# Nanobody mutations at the interface with a bacterial response regulator

The target is a bacterial response regulator: MNGEHSPKFVAIVDDDQSVQSALKDLLESAGLSARCFGSAEEFLESDWRREIACLVTDVRMPGMSGLELQARLKAEGSLTPIIFITAHGDAKLRSRAMTAGAIEFLSKPFDDDFLLDRVRAALGG

The starting nanobody, numbered sequentially like the target, is: QVQLVESGGGLVQAGGSLRLSCAASGSISRILMMGWYRQAPGKQRELVAAIFPDGDIKYADSVKGRFTLSRDNAKNTVYLQMNSLKPEDTAVYYCNVIADGDYWGQGTQVTVSS

This is the structural model for those sequences.
């Protein structure tokens, strides 16, 4: 039992503040705790190893992309589930993300219930 | 389709040095990470060192100060200089490149005798 992780959060990484707010509201309306980060760099500077149970991230962001974030988490030995949400999902980006182990890759618009189901599955239940 | 060619493994006495190299060839898209993992018998594969597009390098704690990762971008090649080798460094070392997919070398044996 991991006592240091009693409350766990879903991390939202997206440079668009309106997307951050919408995803946070959706997750919180479903009873899930969420934290927003405006960049992959900001996320990596946080205590993510101890606090984050699932990562919902955009693919295309200024600076470090979501795919680069995925590669860094893999190098850090992280098993944190990753779900990508993006306005511009193409088959190449989807293939890269899924081959590298992403749980799901969603293009906007997406079904809110489907996203919630995937997040709950990532959290074990 | 990417091919990885690894070299530099072998048998060395404790305290010695080895240099591993890994050259990536084929249809290479933008590389997101190049590095080395290792796997000792009966253990899980673990990161040794990785370099990212911005030049940032991550090392496993067990090798910091002894191993140095470097990259030649013109040749799509990464090098692992392994100094002050210990018997616990004995493992198969695998080159790993993340680009349009997740590519792995065949592995090269490193054996450090006491």
């Amino acid at each position: 039992m991991n006592g240091e992780h009693s409350p766990k959060f879903v991390a939202i990484v997206d440079d668009d503040q309106s997307v951050q707010s919408a995803l946070k509201d959706l997750l919180e309306s479903a009873g899930l705790s969420a934290r927003c980060f405006g960049s992959a760099e900001e996320f990596l500077e946080s205590d993510w190893r101890r606090e984050i149970a699932c990562l919902v991230t955009d693919v295309r962001m200024p600076g470090m992309s979501g795919l680069e974030l995925q590669a860094r988490l893999k190098a850090e030995g992280s098993l944190t589930p990753i779900i990508f949400i993006t306005a511009h999902g193409d088959a190449k980006l989807r293939s890269r993300a899924m081959t590298a182990g992403a749980i799901e890759f969603l293009s906007k618009p997406f079904d809110d219930d489907f996203l919630l189901d995937r997040v709950r599955a990532a959290l074990g239940g | 389709q990417v091919q990885l060619v690894e070299s530099g493994g072998g048998l060395v006495q404790a305290g010695g040095s080895l240099r591993l190299s890994c050259a990536a060839s084929g249809s290479i898209s933008r590389i997101l990470m190049m590095g080395w993992y290792r796997q000792a018998p009966g253990k899980q594969r673990e990161l040794v060192a990785a370099i990212f597009p911005d030049g940032d390098i991550k090392y496993a704690d067990s090798v910091k100060g002894r191993f140095t990762l470097s990259r030649d971008n013109a040749k799509n090649t990464v090098y692992l200089q392994m100094n002050s080798l210990k018997p616990e460094d004995t493992a198969v070392y695998y080159c790993n490149v993340i680009a349009d997919g997740d590519y792995w070398g065949q592995g090269t044996q490193v054996t450090v005798s006491s």

All structures and binding effects here are computed rather than measured, and may be mistaken.

## The CDR2 and CDR3 loops

Under D56->I/D102->E, the interface is predicted to become weaker than in the starting design, which serves as the template. In the template, binder D56 in CDR2 forms a salt bridge with target R72, and binder D102 in CDR3 forms another with target K74. Isoleucine removes one charge and glutamate lengthens the reach of the other. The mutant cannot be placed confidently, and either mutation could be responsible.

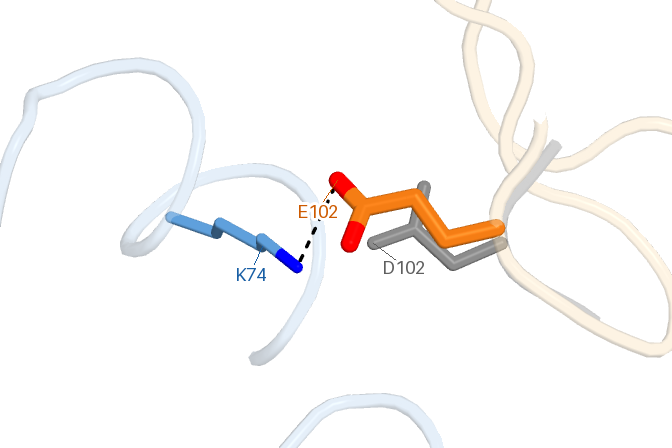
D102->E is shown near target K74, with the old side chain gray, the new one orange and the target residue blue. The close-ups each come from a single predicted structure, whose polar contacts are dashed; the discussion ignores those that don't recur across predictions.

For P53->R, the prediction is weakened binding relative to the template. This CDR2 proline only grazes target E68. Arginine could in principle pair with that acid, but no reliable binding mode emerges, so the contacts leave the loss unexplained.

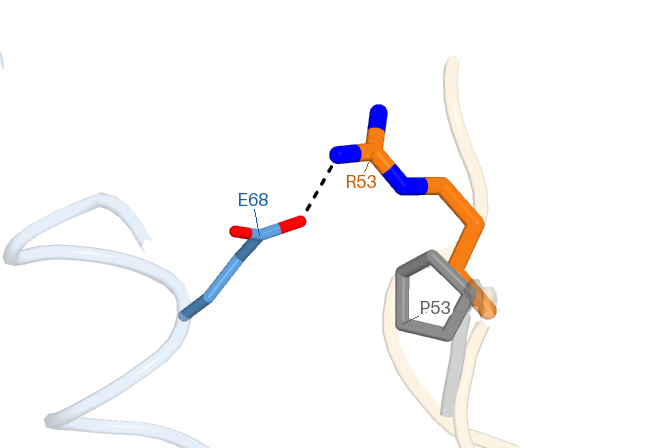
P53->R is shown beside target E68.

The K58->P/D100->Y mutant is expected to bind less strongly. Binder K58 in CDR2 rests against target E76 and forms a salt bridge with it, despite the like charge of target R49 nearby. Binder D100 in CDR3 hardly reaches target R96. Proline removes a charge and restricts the backbone, while tyrosine adds bulk, but the mutant's placement is uncertain and the two effects cannot be separated.

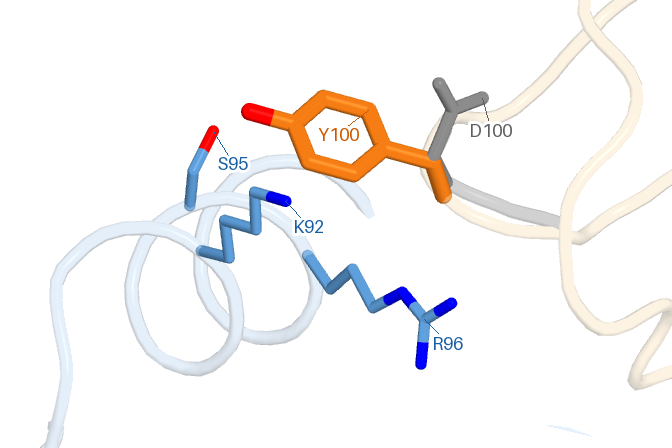
D100->Y is overlaid on the template's pose, with target K92, S95 and R96.

## Position 30 in CDR1 and the CDR2 contacts

After R30->E, the binder is predicted to hold the target more tightly, and this mutant becomes the template. The original arginine lies at the edge of target R96, so reversing its charge plausibly relieves repulsion. The new glutamate sits near the like charge of target E68, apparently a tolerable cost.

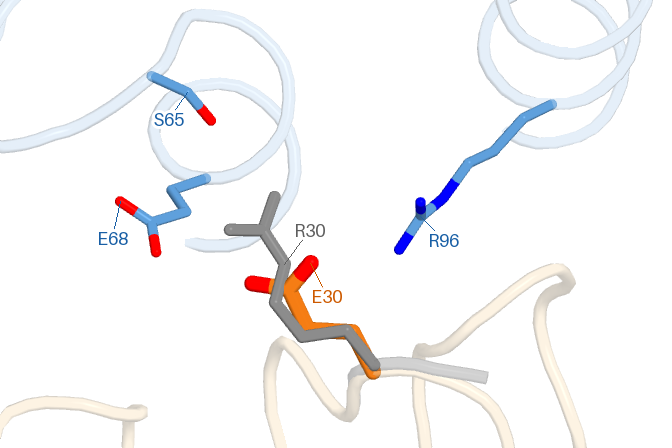
R30->E is shown with target S65, E68 and R96.

Against this target, the K58->R mutant is modelled as a worse binder than the template. Arginine keeps the salt bridge to target E76, but loses lysine's packing against it and comes close to the positive target R72. Charge alone therefore seems insufficient here.

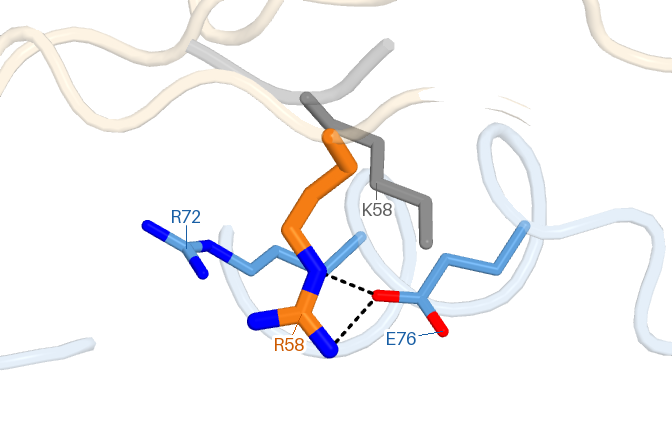
K58->R is shown with target R72 and E76.

Under K58->H, the computed interface becomes weaker. Histidine, shorter and mostly neutral, only brushes target A75 and E76, giving up both the packing and the salt bridge. Binder P53 gains packing against target E68, which evidently does not compensate.

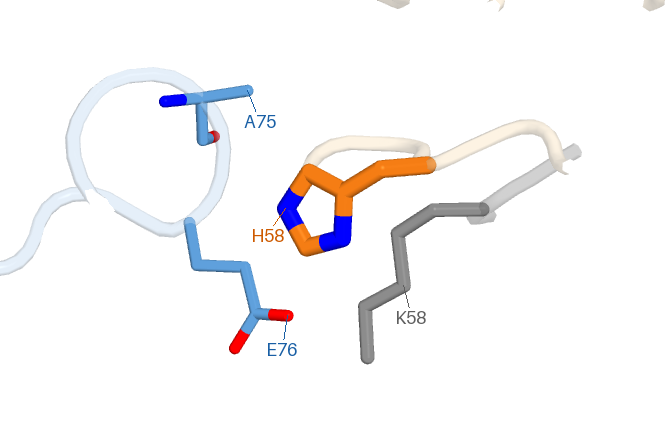
K58->H is shown with target A75 and E76.

For F52->E/D100->E, the prediction is greatly weakened binding. Binder F52 in CDR2 lies against target R72 and A75, whereas binder D100 has only a marginal contact with target R96. The mutant has no dependable pose. Replacing a packed ring with a carboxylate seems the likelier cause, although neither mutation is tested alone.

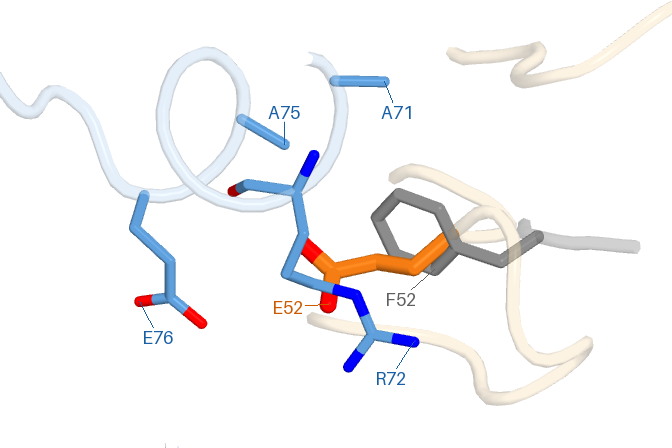
F52->E is overlaid on the template's pose, with target A71, R72, A75 and E76.

The K58->N mutant is expected to bind less strongly, and its position on the target is unresolved. Asparagine is polar, but it lacks the charge and probably the length with which lysine engages target E76.

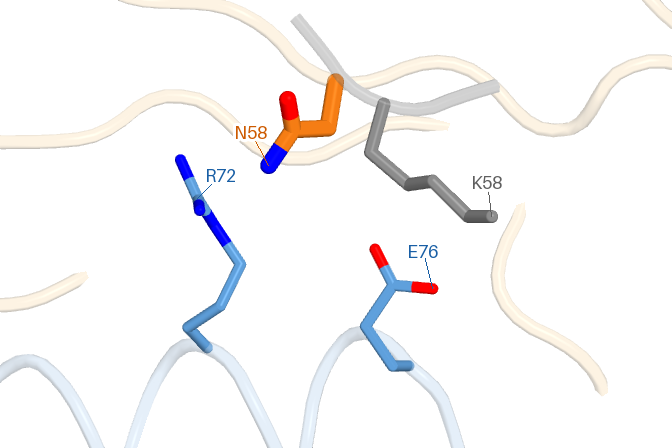
K58->N is shown with target R72 and E76.

After E30->R/K58->L, the binder is predicted to hold the target far more loosely. The first mutation undoes the earlier favorable charge reversal, and the second leaves a hydrocarbon side chain that cannot form a salt bridge with target E76. The costs may add up, though no trustworthy pose is available to show how.

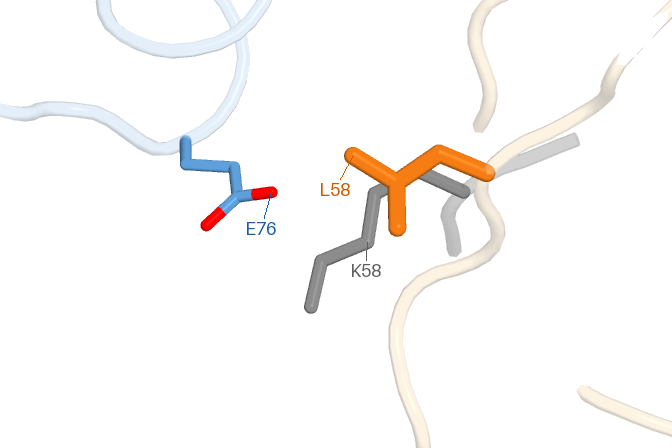
K58->L is shown beside target E76.

## Packing and charge across the three loops

The S29->R/I98->F mutant is modelled as a better binder and becomes the template. In CDR3, binder I98 packs only against target A71, while the larger phenylalanine also reaches target K74 and A100. Position 29 in CDR1 makes no steady contact before or after. Elsewhere, binder E30 gains a salt bridge and a backbone hydrogen bond with target R96, and binder M33 settles against target A75. The gain could come from broader packing, a better-seated CDR1, or both.

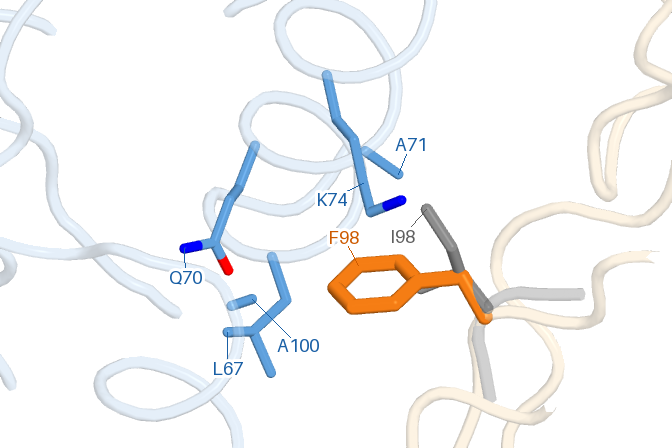
I98->F is shown among target L67, Q70, A71, K74 and A100.

Under E30->Y/A99->S, the predicted interface is about as strong as before, and the template stays. Tyrosine keeps the backbone hydrogen bond to target R96 and exchanges the salt bridge for packing. In CDR3, serine loses the backbone hydrogen bond that binder A99 makes to the same arginine. A ring lying against arginine may offset these losses.

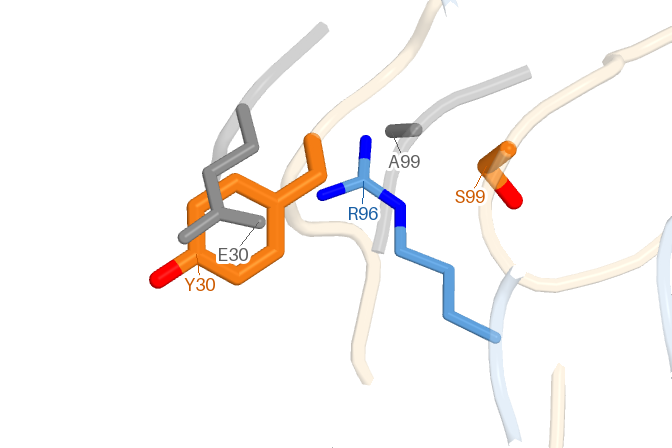
E30->Y/A99->S is shown around target R96.

For D54->E/D102->G, the prediction is a large loss of binding. In the template, binder D54 in CDR2 pairs with target R72, and binder D102 with target K74. The longer glutamate may misalign one salt bridge, while glycine removes the other and adds flexibility. The mutant cannot be positioned reliably, and each mutation's share is unknown.

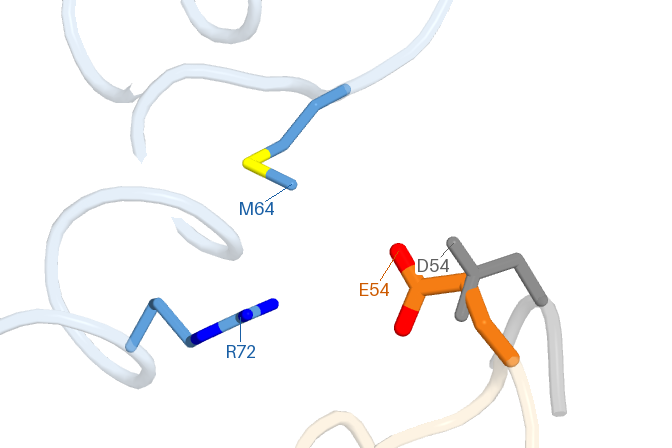
D54->E is shown with target M64 and R72.

The P53->A/F98->L mutant is expected to bind about as strongly as the template and is not carried forward. Alanine scarcely meets target E68, against which proline packs. Leucine keeps target A71 but gives up K74 and A100, and binder M33 loses its packing on target A75. The contacts do not explain so little change, which cautions against crediting the earlier gain to phenylalanine alone.

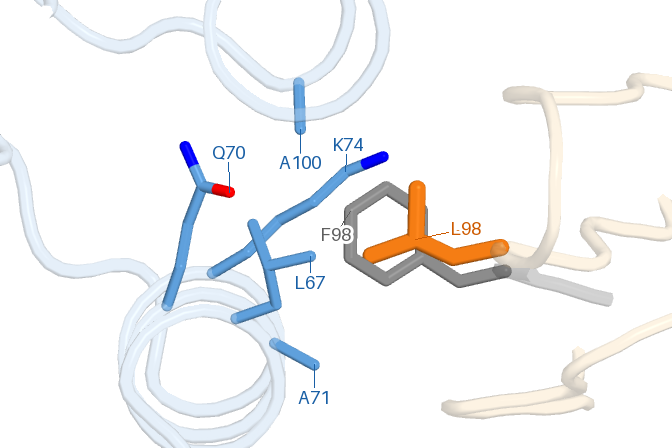
F98->L is shown among target L67, Q70, A71, K74 and A100.

After F52->L/D100->G, the binder is predicted to hold the target much more loosely, with no well-defined pose. Leucine is hydrophobic but lacks the flat ring that covers target R72 and A75, so shape may matter at position 52. Glycine removes only a glancing contact with target R96, yet could also loosen CDR3.

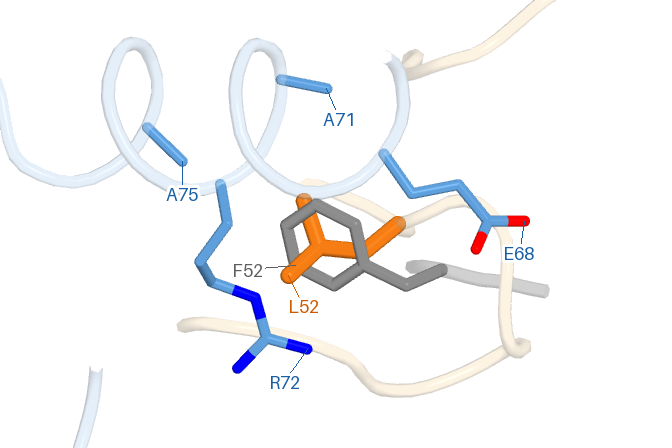
F52->L is shown with target E68, A71, R72 and A75.

The L32->M mutant is modelled as about as good a binder as the template, which is retained. In CDR1, leucine packs against target L67 and E68, and methionine against E68 only. This position appears to tolerate a differently shaped nonpolar side chain of similar size.

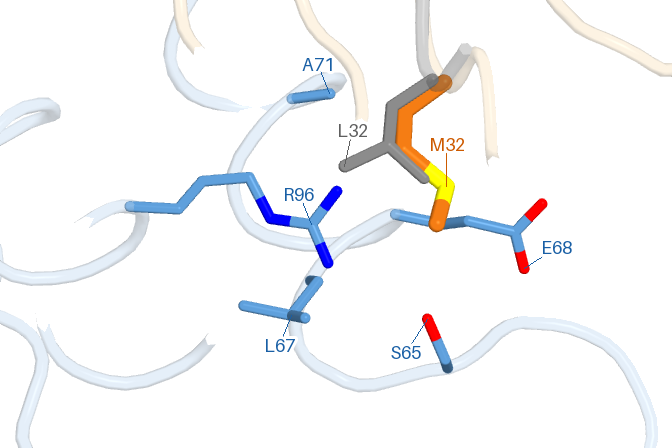
L32->M is shown with target S65, L67, E68, A71 and R96.

Under F52->N/D100->S, the computed interface becomes far weaker, and the binder's placement is uncertain. Small, polar asparagine is unlikely to reproduce the ring's packing on target R72 and A75. However, every mutation of binder F52 comes with one of D100, so a role for that aspartate near target R96 remains possible.

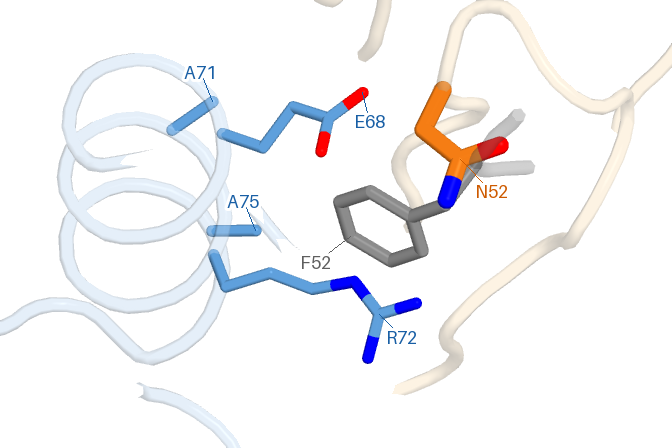
F52->N is shown with target E68, A71, R72 and A75.

## CDR2 opposite target E68

For P53->R/N96->A, the prediction is improved binding, and the mutant becomes the template. Arginine packs against target E68 as proline does, without a salt bridge. In CDR3, alanine drops the faint contact of binder N96 with target K74. Elsewhere, binder E30 gains packing on target R96, binder L32 shifts from target E68 to A71, and the binder's framework Y37 forms a hydrogen bond with the backbone of target A75. Binder M33 and L47 no longer pack on that alanine. Since P53->R alone is unfavorable in the starting design, the gain presumably depends on N96->A or on the intervening mutations.

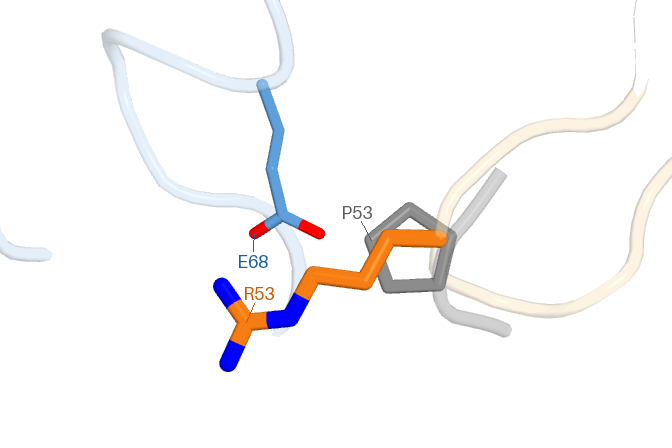
P53->R is shown beside target E68.

The R53->Y mutant is expected to bind much less strongly. Tyrosine keeps the packing on target E68 and adds a hydrogen bond to it, while binder D56 loses its packing on target R72. Removing a positive charge beside an acid may contribute, but the contacts do not account for so large a loss.

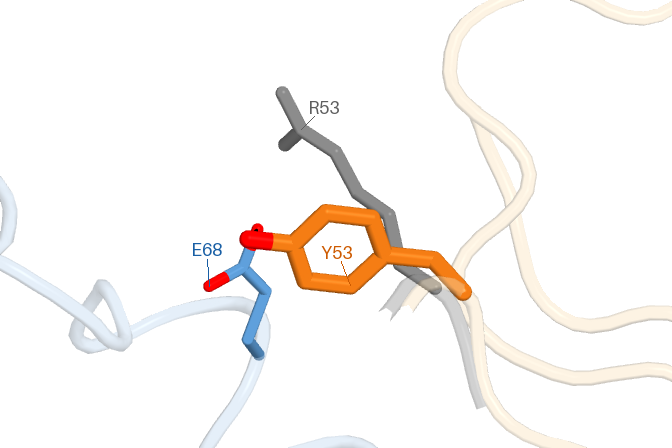
R53->Y is shown beside target E68.

## The whole interface

The best design overall carries S29->R/R30->E/P53->R/N96->A/I98->F: QVQLVESGGGLVQAGGSLRLSCAASGSIREILMMGWYRQAPGKQRELVAAIFRDGDIKYADSVKGRFTLSRDNAKNTVYLQMNSLKPEDTAVYYCAVFADGDYWGQGTQVTVSS

It is predicted to bind far better than the starting nanobody, and its modelled interface is moderately confident.

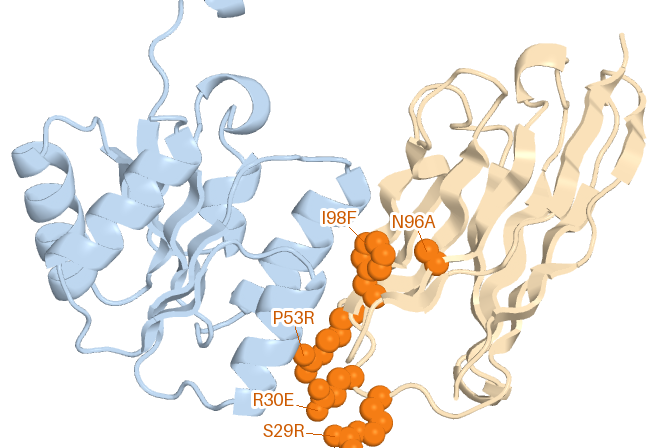
The final complex is shown with the target pale blue, the binder pale orange and the side chains that differ from the start as orange spheres.

The predictions favor a binder that meets the basic residues of this helical surface with acids: binder D54 and D56 at target R72, binder D102 at target K74, and binder E30 at target R96. Tyrosine may also serve at position 30. Opposite target E76, they prefer lysine at binder position 58 to every replacement tried, even though it retains only its packing in the final model.

For nonpolar contact, they favor binder F52 against target R72 and A75, leucine or methionine at binder position 32 near target L67, and a sizeable hydrophobic residue at binder position 98 near target A71 and K74. Binder Y37 adds a hydrogen bond to the target backbone, and arginine suits position 53 in the final context.

They disfavor arginine at binder position 30, tyrosine at 53, and the paired mutations that replace F52 and D100 or alter the salt-bridging aspartates.